An arginine on a strand of the target, a bacterial YCII-related domain-containing protein, lay where the two chains of an antibody Fv met. In the starting design, the light chain offered it a glutamate and a phenylalanine, while the heavy chain placed positive charges close by.

The target sequence: MQFLIIAHDGTDEGALERRMAVREPHIIGARAMKAAGTMIVGGAILDDDGRMIGSSCIVEMPDRAAVDAWLASDPYVTAGVWREIEVRPFRCAQLD

The starting Fv: VH: EVQLVQSGAEVKKPGSSVKVSCKASGYTFSIYSISWVRQAPGQGLEWMGVIFPLSGKTNYAQKFQGRVTITADESTSTAYMELSSLRSEDTAVYYCARPRKLYRIDIFYWGQGTLVTVSS VL: NFMLTQPHSVSESPGKTVTISCTRSSGKISVFFVQWYQQRPGSAPTTVIYEHNERPSGVPDRFSGSIDSSSNSASLTISGLKTEDEADYYCQSLDPDGPHNVFGGGTKLTVL

Predicted structure:
């Protein structure tokens, strides 16, 4: 089953540096998920000036409990980079 | 309302183990972490570790690695902290605590505390 | 790994203002959120400030939190001091390597 994740960073003065401080372990985890087939696509949400202000991704997981277990292990969540997180069931269109 | 209600005071002998419970109510237990913090008499707060109940994953402070086990029972909405090989310096009040937001480990809600006394 | 250093004690008269500092030994104070807890004698801690400067519902607005990048410190400021504010106060922040919660050593506030 697929899920859409939309996450927004904080707007405080430390928000971007907080993201950068834990980005390496986050990207390592995302690469492992991509290799395992659980990360379909992911990226940073940008403002009009190209600064990172959030993230979005589509994941393939058995159920919502698997999504919650992943989020509980992700340094962007545990370190407070993502201040607000929306999780929605999702269906990727077949565009081949 | 969020509530964390802990088990009663315990008196233990050196070398034994203690298991303190923390019953959660007023929220969805599985999606919030539970931390354990202790405070020896006249001393400051000392973080011991955290559990994420849904995954069962734990993270322990280095000082307690090998002696502490934190568990959670989703069916009863109860977290447990077990400390083994007790010494007199383990005499403390033990608190369970929960963050304000999902998946965080920072602390916002506190249990009432459980006094564990280790004496010969 | 880092430490949060607080003064051991502070005192001030009723109606006055006190500031309790919390200095981070490495890494920038702004990067990981600082919380503040009040602990009255014989009681469990309660949260008075979270995420640097936010107040929980029910905490009087005479409690405020701030950070200062130049001193690499957080501050809890209590204005209009009341005798009921006499307590121990702890700051807390995150160590992302783990992750772990780190507490300051605590400050005893005496209201004279």
């Amino acid at each position: 089953m697929q899920f859409l994740i939309i996450a927004h960073d904080g707007t405080d003065e430390g928000a971007l540096e907080r993201r950068m401080a834990v980005r390496e372990p986050h990207i390592i985890g995302a690469r492992a998920m991509k290799a395992a087939g659980t990360m379909i696509v992911g990226g940073a949400i940008l403002d009009d000036d190209g600064r990172m202000i959030g993230s979005s991704c589509i994941v393939e997981m058995p159920d919502r409990a698997a999504v919650d277990a992943w989020l509980a292990s992700d340094p962007y969540v545990t370190a407070g980079v993502w201040r607000e997180i929306e999780v929605r069931p999702f269906r990727c269109a077949q565009l081949d | 309302e969020v509530q964390l209600v802990q088990s009663g005071a315990e008196v233990k002998k050196p070398g034994s183990s203690v298991k303190v419970s923390c019953k959660a109510s007023g929220y969805t237990f599985s999606i919030y972490s539970i931390s354990w913090v202790r405070q020896a008499p006249g001393q400051g707060l000392e973080w011991m570790g955290v559990i994420f109940p849904l995954s069962g994953k734990t993270n322990y402070a280095q000082k307690f690695q090998g002696r502490v086990t934190i568990t959670a029972d989703e069916s009863t909405s109860t977290a447990y902290m077990e400390l083994s090989s007790l010494r007199s310096e383990d005499t403390a009040v033990y608190y369970c605590a929960r963050p304000r937001k999902l998946y965080r480990i920072d602390i916002f809600y506190w249990g009432q505390g459980t006094l564990v006394t280790v004496s010969s | 790994n880092f430490m949060l250093t607080q003064p051991h004690s502070v005192s001030e008269s009723p109606g006055k203002t006190v500031t309790i500092s919390c200095t981070r030994s490495s890494g920038k104070i702004s990067v990981f959120f600082v919380q503040w807890y009040q602990q009255r004698p014989g009681s469990a801690p309660t949260t008075v400030i979270y995420e640097h400067n936010e107040r929980p519902s029910g905490v009087p607005d005479r409690f405020s939190g701030s950070i200062d990048s130049s001193s690499n410190s957080a501050s809890l400021t209590i204005s209009g001091l009341k005798t009921e504010d006499e307590a121990d106060y702890y700051c807390q922040s995150l160590d992302p390597d783990g992750p772990h919660n780190v507490f300051g050593g605590g400050t005893k506030l005496t209201v004279l």

Structures and binding outcomes here were all predicted by a model, not measured. Residues are numbered sequentially along each chain, without an antibody numbering scheme.

That arginine was R83. To one side, the light chain covered a charged stretch of the target that included D12, E17 and R18. To the other, the heavy chain met a more hydrophobic helical surface around target L71, A72 and V77, with the acidic D68 alongside. Each mutant was made from the best design so far, called the reference, and compared with it.

The first mutant combined heavy-chain L54V and Y103L. L54, in CDR-H2, had rested against target A65 and D68. Y103, in CDR-H3, had hydrogen-bonded to target D68 and also touched L71, A72, V77 and I85. Predicted binding was essentially unchanged, and the starting design remained the reference. V54 met target D68 and A69, while L103 kept L71, A72 and V77, so hydrophobic contact may have sufficed here without the hydrogen bond.

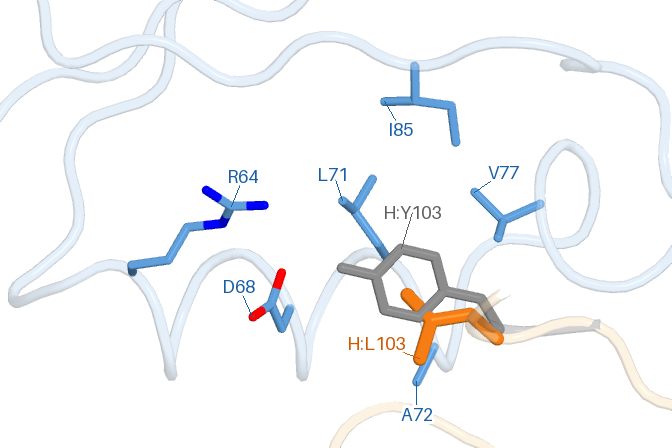
Heavy-chain Y103L, with the old side chain in gray, the new one in orange, and target R64, D68, L71, A72, V77 and I85 in blue. Each close-up shows one of several predicted models, with close polar atoms joined by dashes; the text counts only contacts that most of the models share.

Heavy-chain F52L replaced a CDR-H2 ring that lay against target A72. The model found the mutant about as likely to bind, and it was set aside. Leucine reached the same alanine, which suggests that this small hydrophobic contact did not require an aromatic partner.

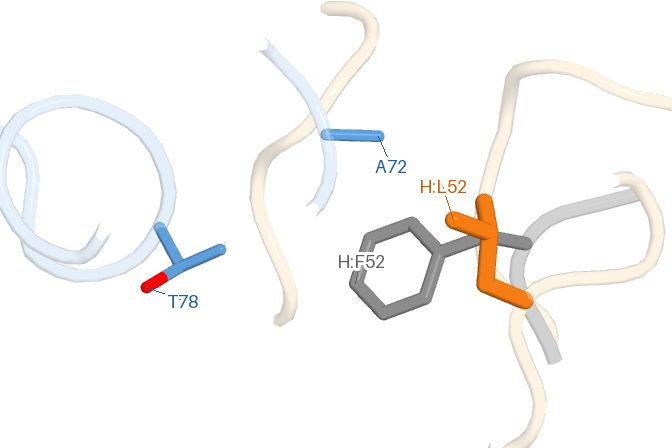
Heavy-chain F52L beside target A72 and T78.

Heavy-chain R104S changed a CDR-H3 arginine that touched target G80 and sat near R83. The result was a predicted gain, and the mutant became the reference. Serine only grazed target V77 and T78, so the benefit probably came from removing a bulky, repelling side chain near R83, although heavy-chain R100 now lay close to that target arginine.

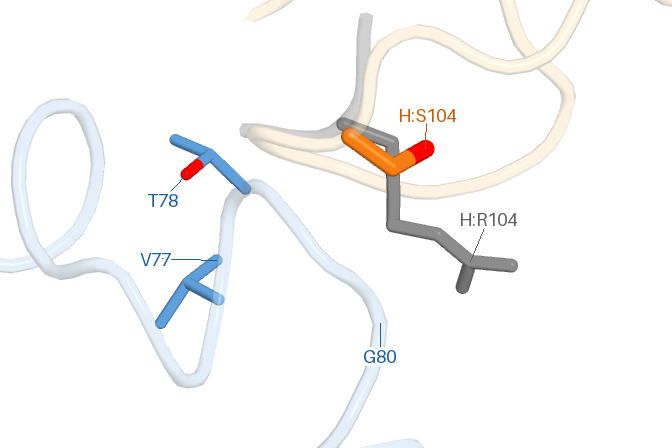
Heavy-chain R104S with target V77, T78 and G80.

Light-chain F33Q put an amide in place of a CDR-L1 ring that contacted target D12, R18 and R83. By the model, this mutant was far less likely to bind. It could not be placed reliably on the target. The flat charged groups of arginines often lie against aromatic rings, and glutamine may have been a poor substitute for that surface.

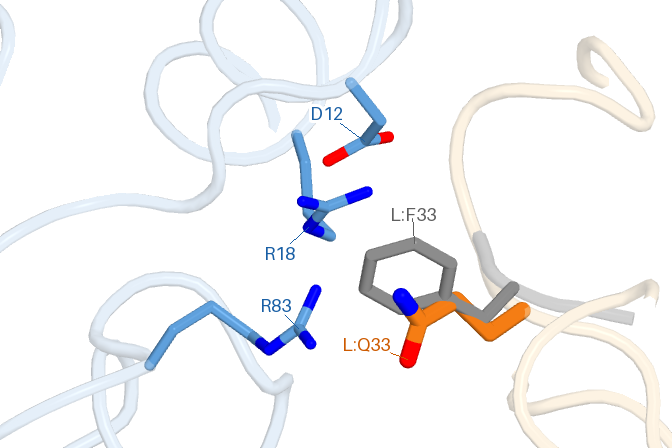
Light-chain F33Q with target D12, R18 and R83.

Heavy-chain K57N altered a CDR-H2 lysine that had no consistent contact with the target. The mutant was more likely to bind, by the model, so N57 joined S104 in the reference. Asparagine merely brushed target S73, too little for the contacts to explain the gain.

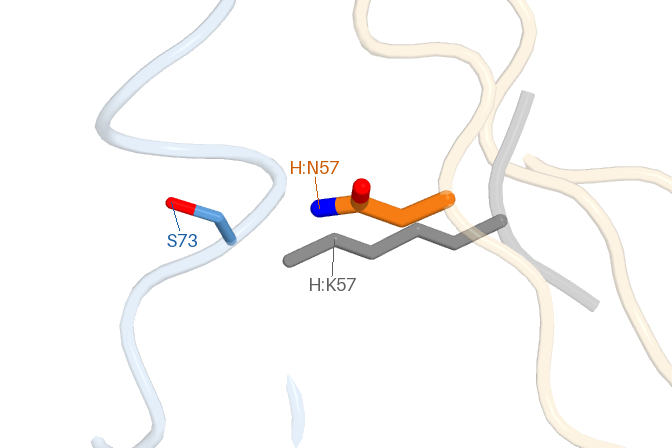
Heavy-chain K57N near target S73.

Heavy-chain Y103A came together with light-chain F32E. The tyrosine had contacted target D68, L71, A72 and V77, and the CDR-L1 phenylalanine had leaned on target R18 and A21. A large predicted loss followed, with no trustworthy arrangement of the complex. Both mutations removed a ring from the interface, and either or both could have been responsible.

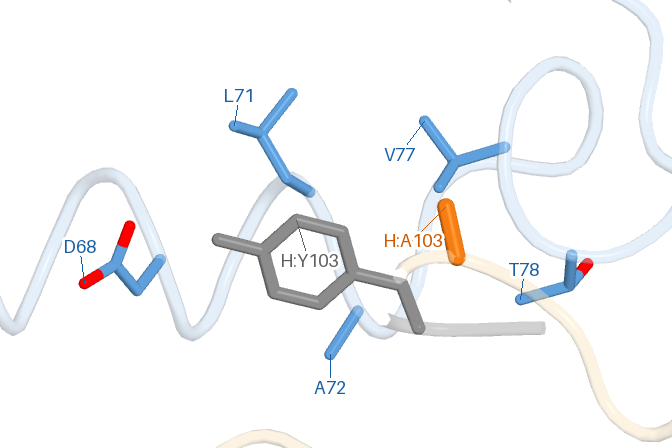
Heavy-chain Y103A, laid onto the earlier design's pose, with target D68, L71, A72, V77 and T78.

Another pair joined heavy-chain L102F to light-chain E51Q. L102, in CDR-H3, had scarcely reached target V77, whereas E51, in CDR-L2, had formed a salt bridge with target R83. The model judged binding much less likely and left the binder's position uncertain. Neutralizing the partner of R83 was a plausible cause, but so was crowding from the new ring.

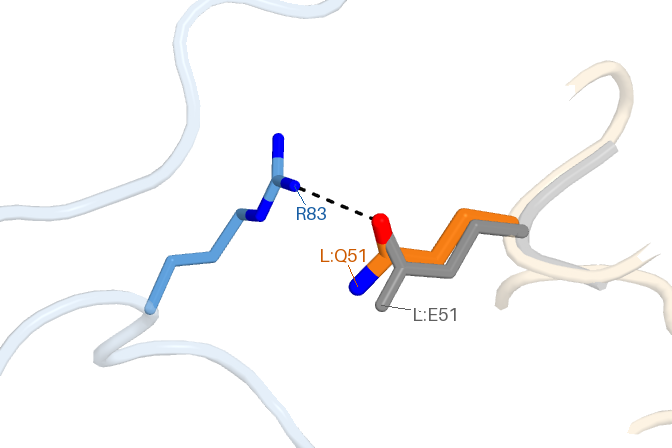
Light-chain E51Q beside target R83.

Light-chain F32L changed only the ring that rested on target R18 and A21. It brought a large predicted loss. No dependable structure emerged to show new contacts, but hydrophobic character alone was apparently insufficient, and the size or flat face of phenylalanine may have mattered.

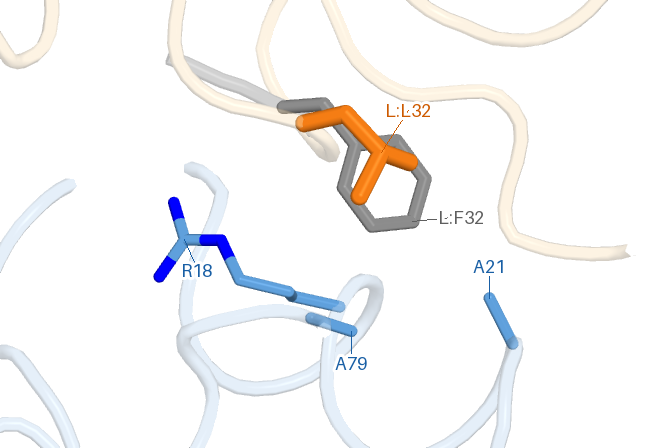
Light-chain F32L with target R18, A21 and A79.

Light-chain F33W enlarged the ring that met target D12, R18 and R83. Binding became far less likely, by the model. Tryptophan touched the same residues, so the contacts did not account for the loss. Together with the glutamine result, this hinted at a space closely matched to phenylalanine.

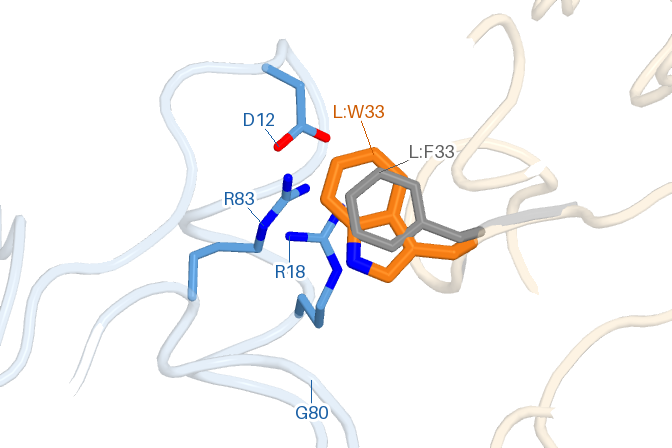
Light-chain F33W among target D12, R18, G80 and R83.

Light-chain S30Y and F33S added a ring at one CDR-L1 position and removed one from another. S30 had touched target E13, and F33 had lain against target D12, R18 and R83. The predicted loss was large, and the model settled on no clear binding geometry. Losing F33 would fit the earlier results, though the tyrosine's effect could not be separated.

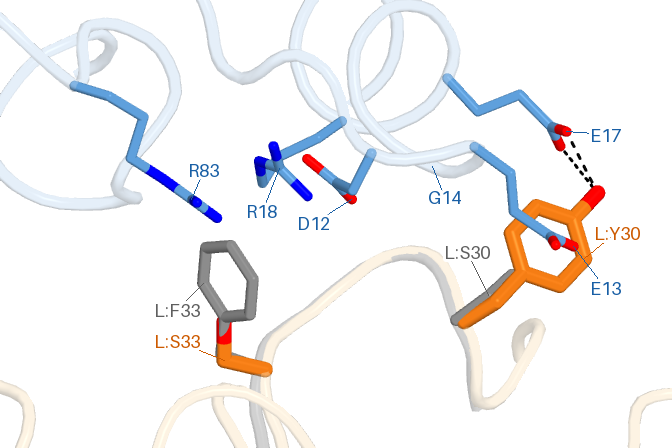
Light-chain S30Y and F33S with target D12, E13, G14, E17, R18 and R83.

Light-chain F33E and E51F swapped the ring and the acid that both contacted target R83, the ring also touching D12 and R18. The mutant was much less likely to bind, by the model, and its placement was unreliable. The same chemical groups were still present, which suggests that their exact positions mattered.

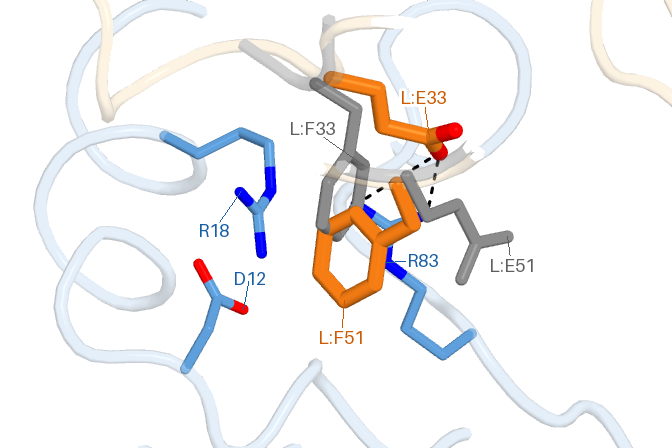
Light-chain F33E and E51F with target D12, R18 and R83.

Heavy-chain L54T put a smaller, more polar residue where leucine now touched target D68 and A69. The prediction hardly moved, and the reference kept its leucine. Threonine held both contacts, and heavy-chain Y103 picked up target I85. Position 54 seemed to tolerate modest changes in size and polarity.

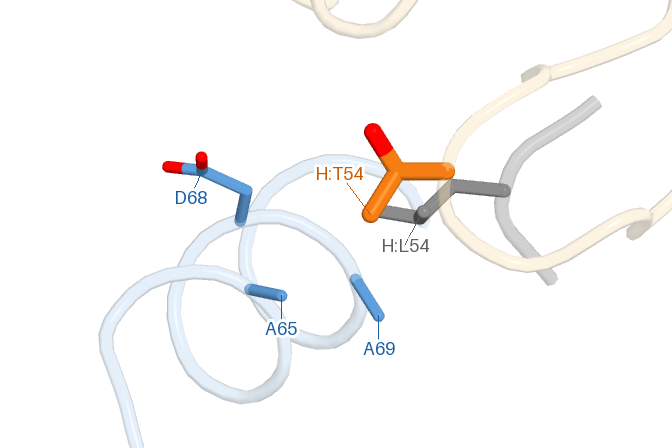
Heavy-chain L54T beside target A65, D68 and A69.

Heavy-chain Y103M replaced the tyrosine that hydrogen-bonded to target D68 and covered L71, A72 and V77. The model predicted a large loss. Methionine still touched target D68, A72 and V77 but gave up the hydrogen bond and L71. Leucine had also lacked that bond yet kept L71, so hydrophobic fit may have been the difference, although leucine was tested in an earlier design and alongside another mutation.

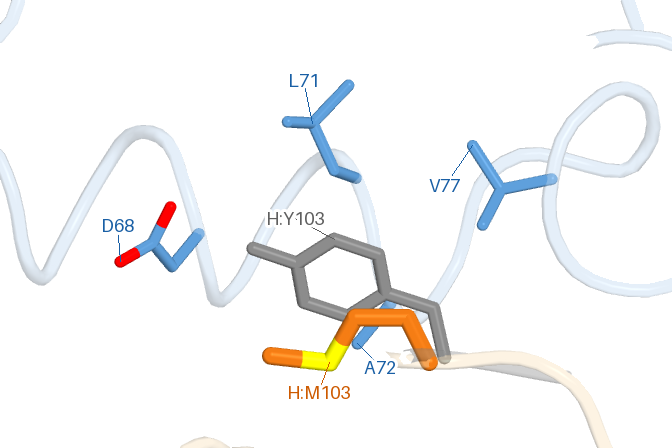
Heavy-chain Y103M with target D68, L71, A72 and V77.

Heavy-chain L54I was paired with light-chain S30K. The leucine had contacted target D68 and A69, and the serine target E13. This mutant was far more likely to bind, by the model, and both mutations entered the reference. Isoleucine kept the same neighbors, and heavy-chain Y103 gained target I85. K30 lay along target E13 and G14 and formed salt bridges with E13 and E17, while light-chain S69 lost its hydrogen bond to E13. The new charge pairing was a likely contributor, but neither mutation was tested alone.

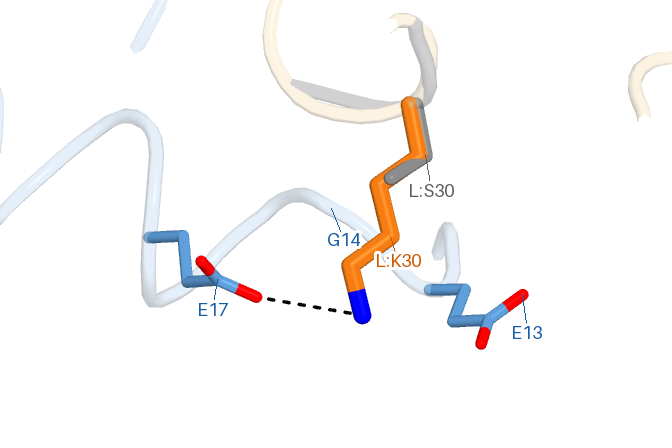
Light-chain S30K with target E13, G14 and E17.

Light-chain V31S changed a CDR-L1 valine that nestled against target E17 and R18 and made a backbone hydrogen bond to R18. The outcome was a predicted loss. The hydrogen bond survived, but the packing disappeared, as did the salt bridge from light-chain K30 to target E13. Valine may have helped hold the loop in position for its neighbor.

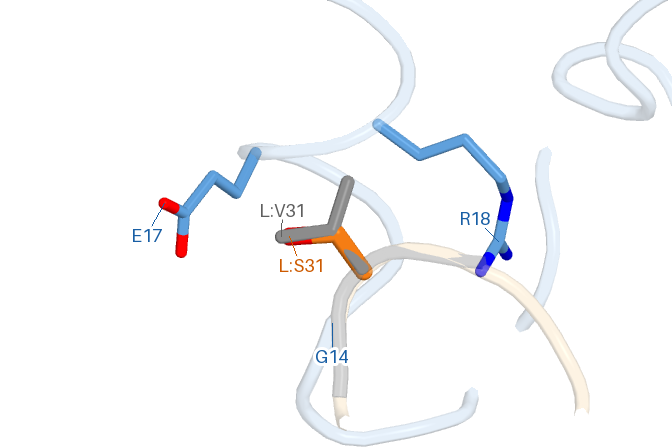
Light-chain V31S beside target G14, E17 and R18.

Light-chain P96L replaced a CDR-L3 proline in faint contact with target V22 and A79. The model rated binding far less likely. Leucine reached target A21, and light-chain F32 lost its own contact there. The new side chain may have displaced that ring, or the loop may have depended on proline's rigidity.

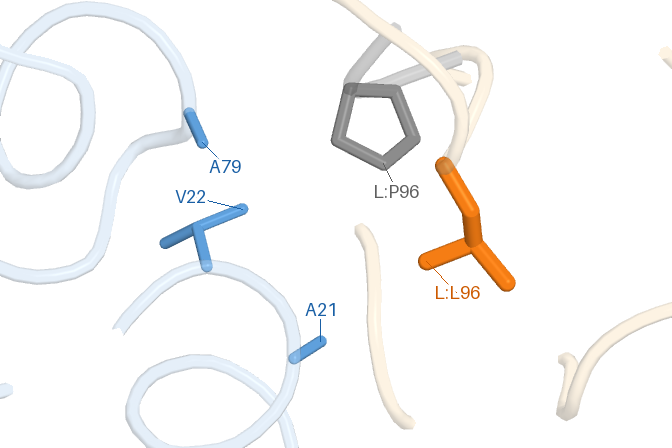
Light-chain P96L with target A21, V22 and A79.

Light-chain L94F enlarged a CDR-L3 residue that sat against target A79. There was no clear predicted gain or loss, and the mutation was not kept. Phenylalanine touched target T78 as well as A79, but light-chain P99 lost T78, so one contact may simply have replaced another.

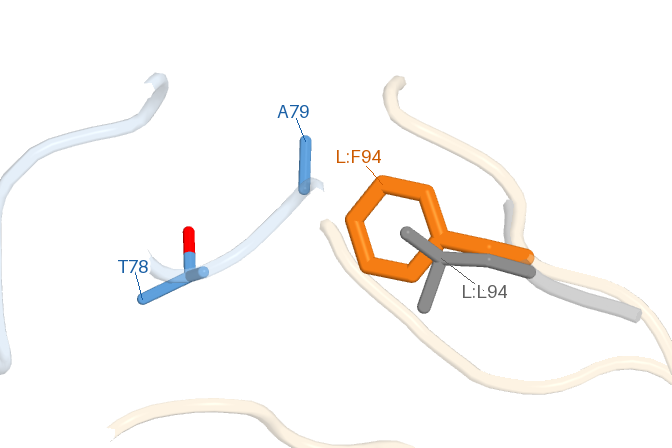
Light-chain L94F beside target T78 and A79.

Heavy-chain S104T added a methyl group to the serine that skimmed target V77. Predicted binding stayed level, and serine remained. Threonine made only glancing contact with target V77, T78 and R83, consistent with either small, neutral residue suiting this spot.

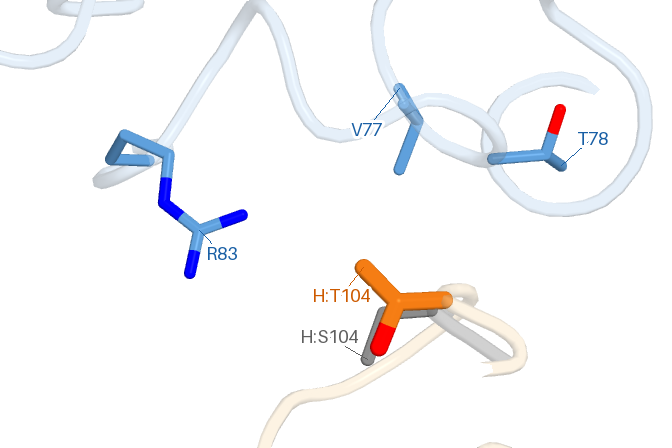
Heavy-chain S104T near target V77, T78 and R83.

The best design overall carried heavy-chain L54I, K57N and R104S with light-chain S30K. By the model, it was far more likely to bind than the starting Fv, and its interface was predicted with confidence.

The final Fv: VH: EVQLVQSGAEVKKPGSSVKVSCKASGYTFSIYSISWVRQAPGQGLEWMGVIFPISGNTNYAQKFQGRVTITADESTSTAYMELSSLRSEDTAVYYCARPRKLYSIDIFYWGQGTLVTVSS VL: NFMLTQPHSVSESPGKTVTISCTRSSGKIKVFFVQWYQQRPGSAPTTVIYEHNERPSGVPDRFSGSIDSSSNSASLTISGLKTEDEADYYCQSLDPDGPHNVFGGGTKLTVL

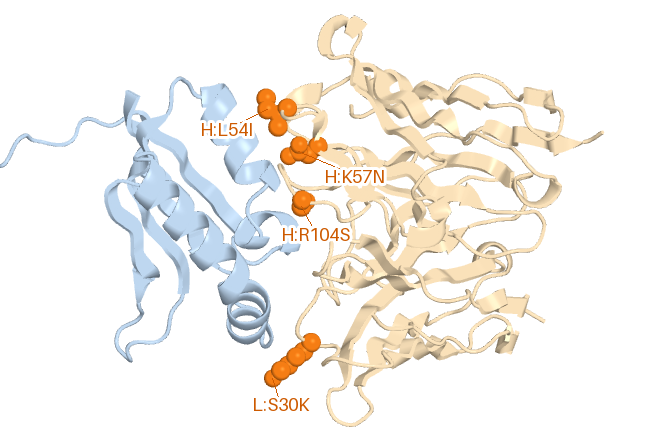
The whole final complex, with the target in pale blue, the binder in pale orange, and side chains that differ from the start as orange spheres.

Against the target's charged stretch, the predictions favored a closely fitted CDR-L1. Light-chain K28 and K30 supplied positive charge to the acidic patch of target E13 and E17, while light-chain V31, F32 and F33 gathered around target R18. Both ring positions did best as phenylalanine. At target R83, the favored arrangement kept light-chain F33 and the acidic E51, although E51 was never changed alone, with a small, neutral residue at heavy-chain 104. Heavy-chain K101 paired with target E84 but went untested.

On the helical surface, the predictions favored a side chain at heavy-chain 103 that covered target L71, A72 and V77, as tyrosine did while also bonding to D68. Asparagine was preferred to lysine at heavy-chain 57, and heavy-chain 52 and 54 and light-chain 94 allowed some variation. The choices to avoid, by the model, were arginine at heavy-chain 104, methionine at heavy-chain 103, serine at light-chain 31, leucine at light-chain 96, and even conservative-looking replacements for light-chain F32 and F33.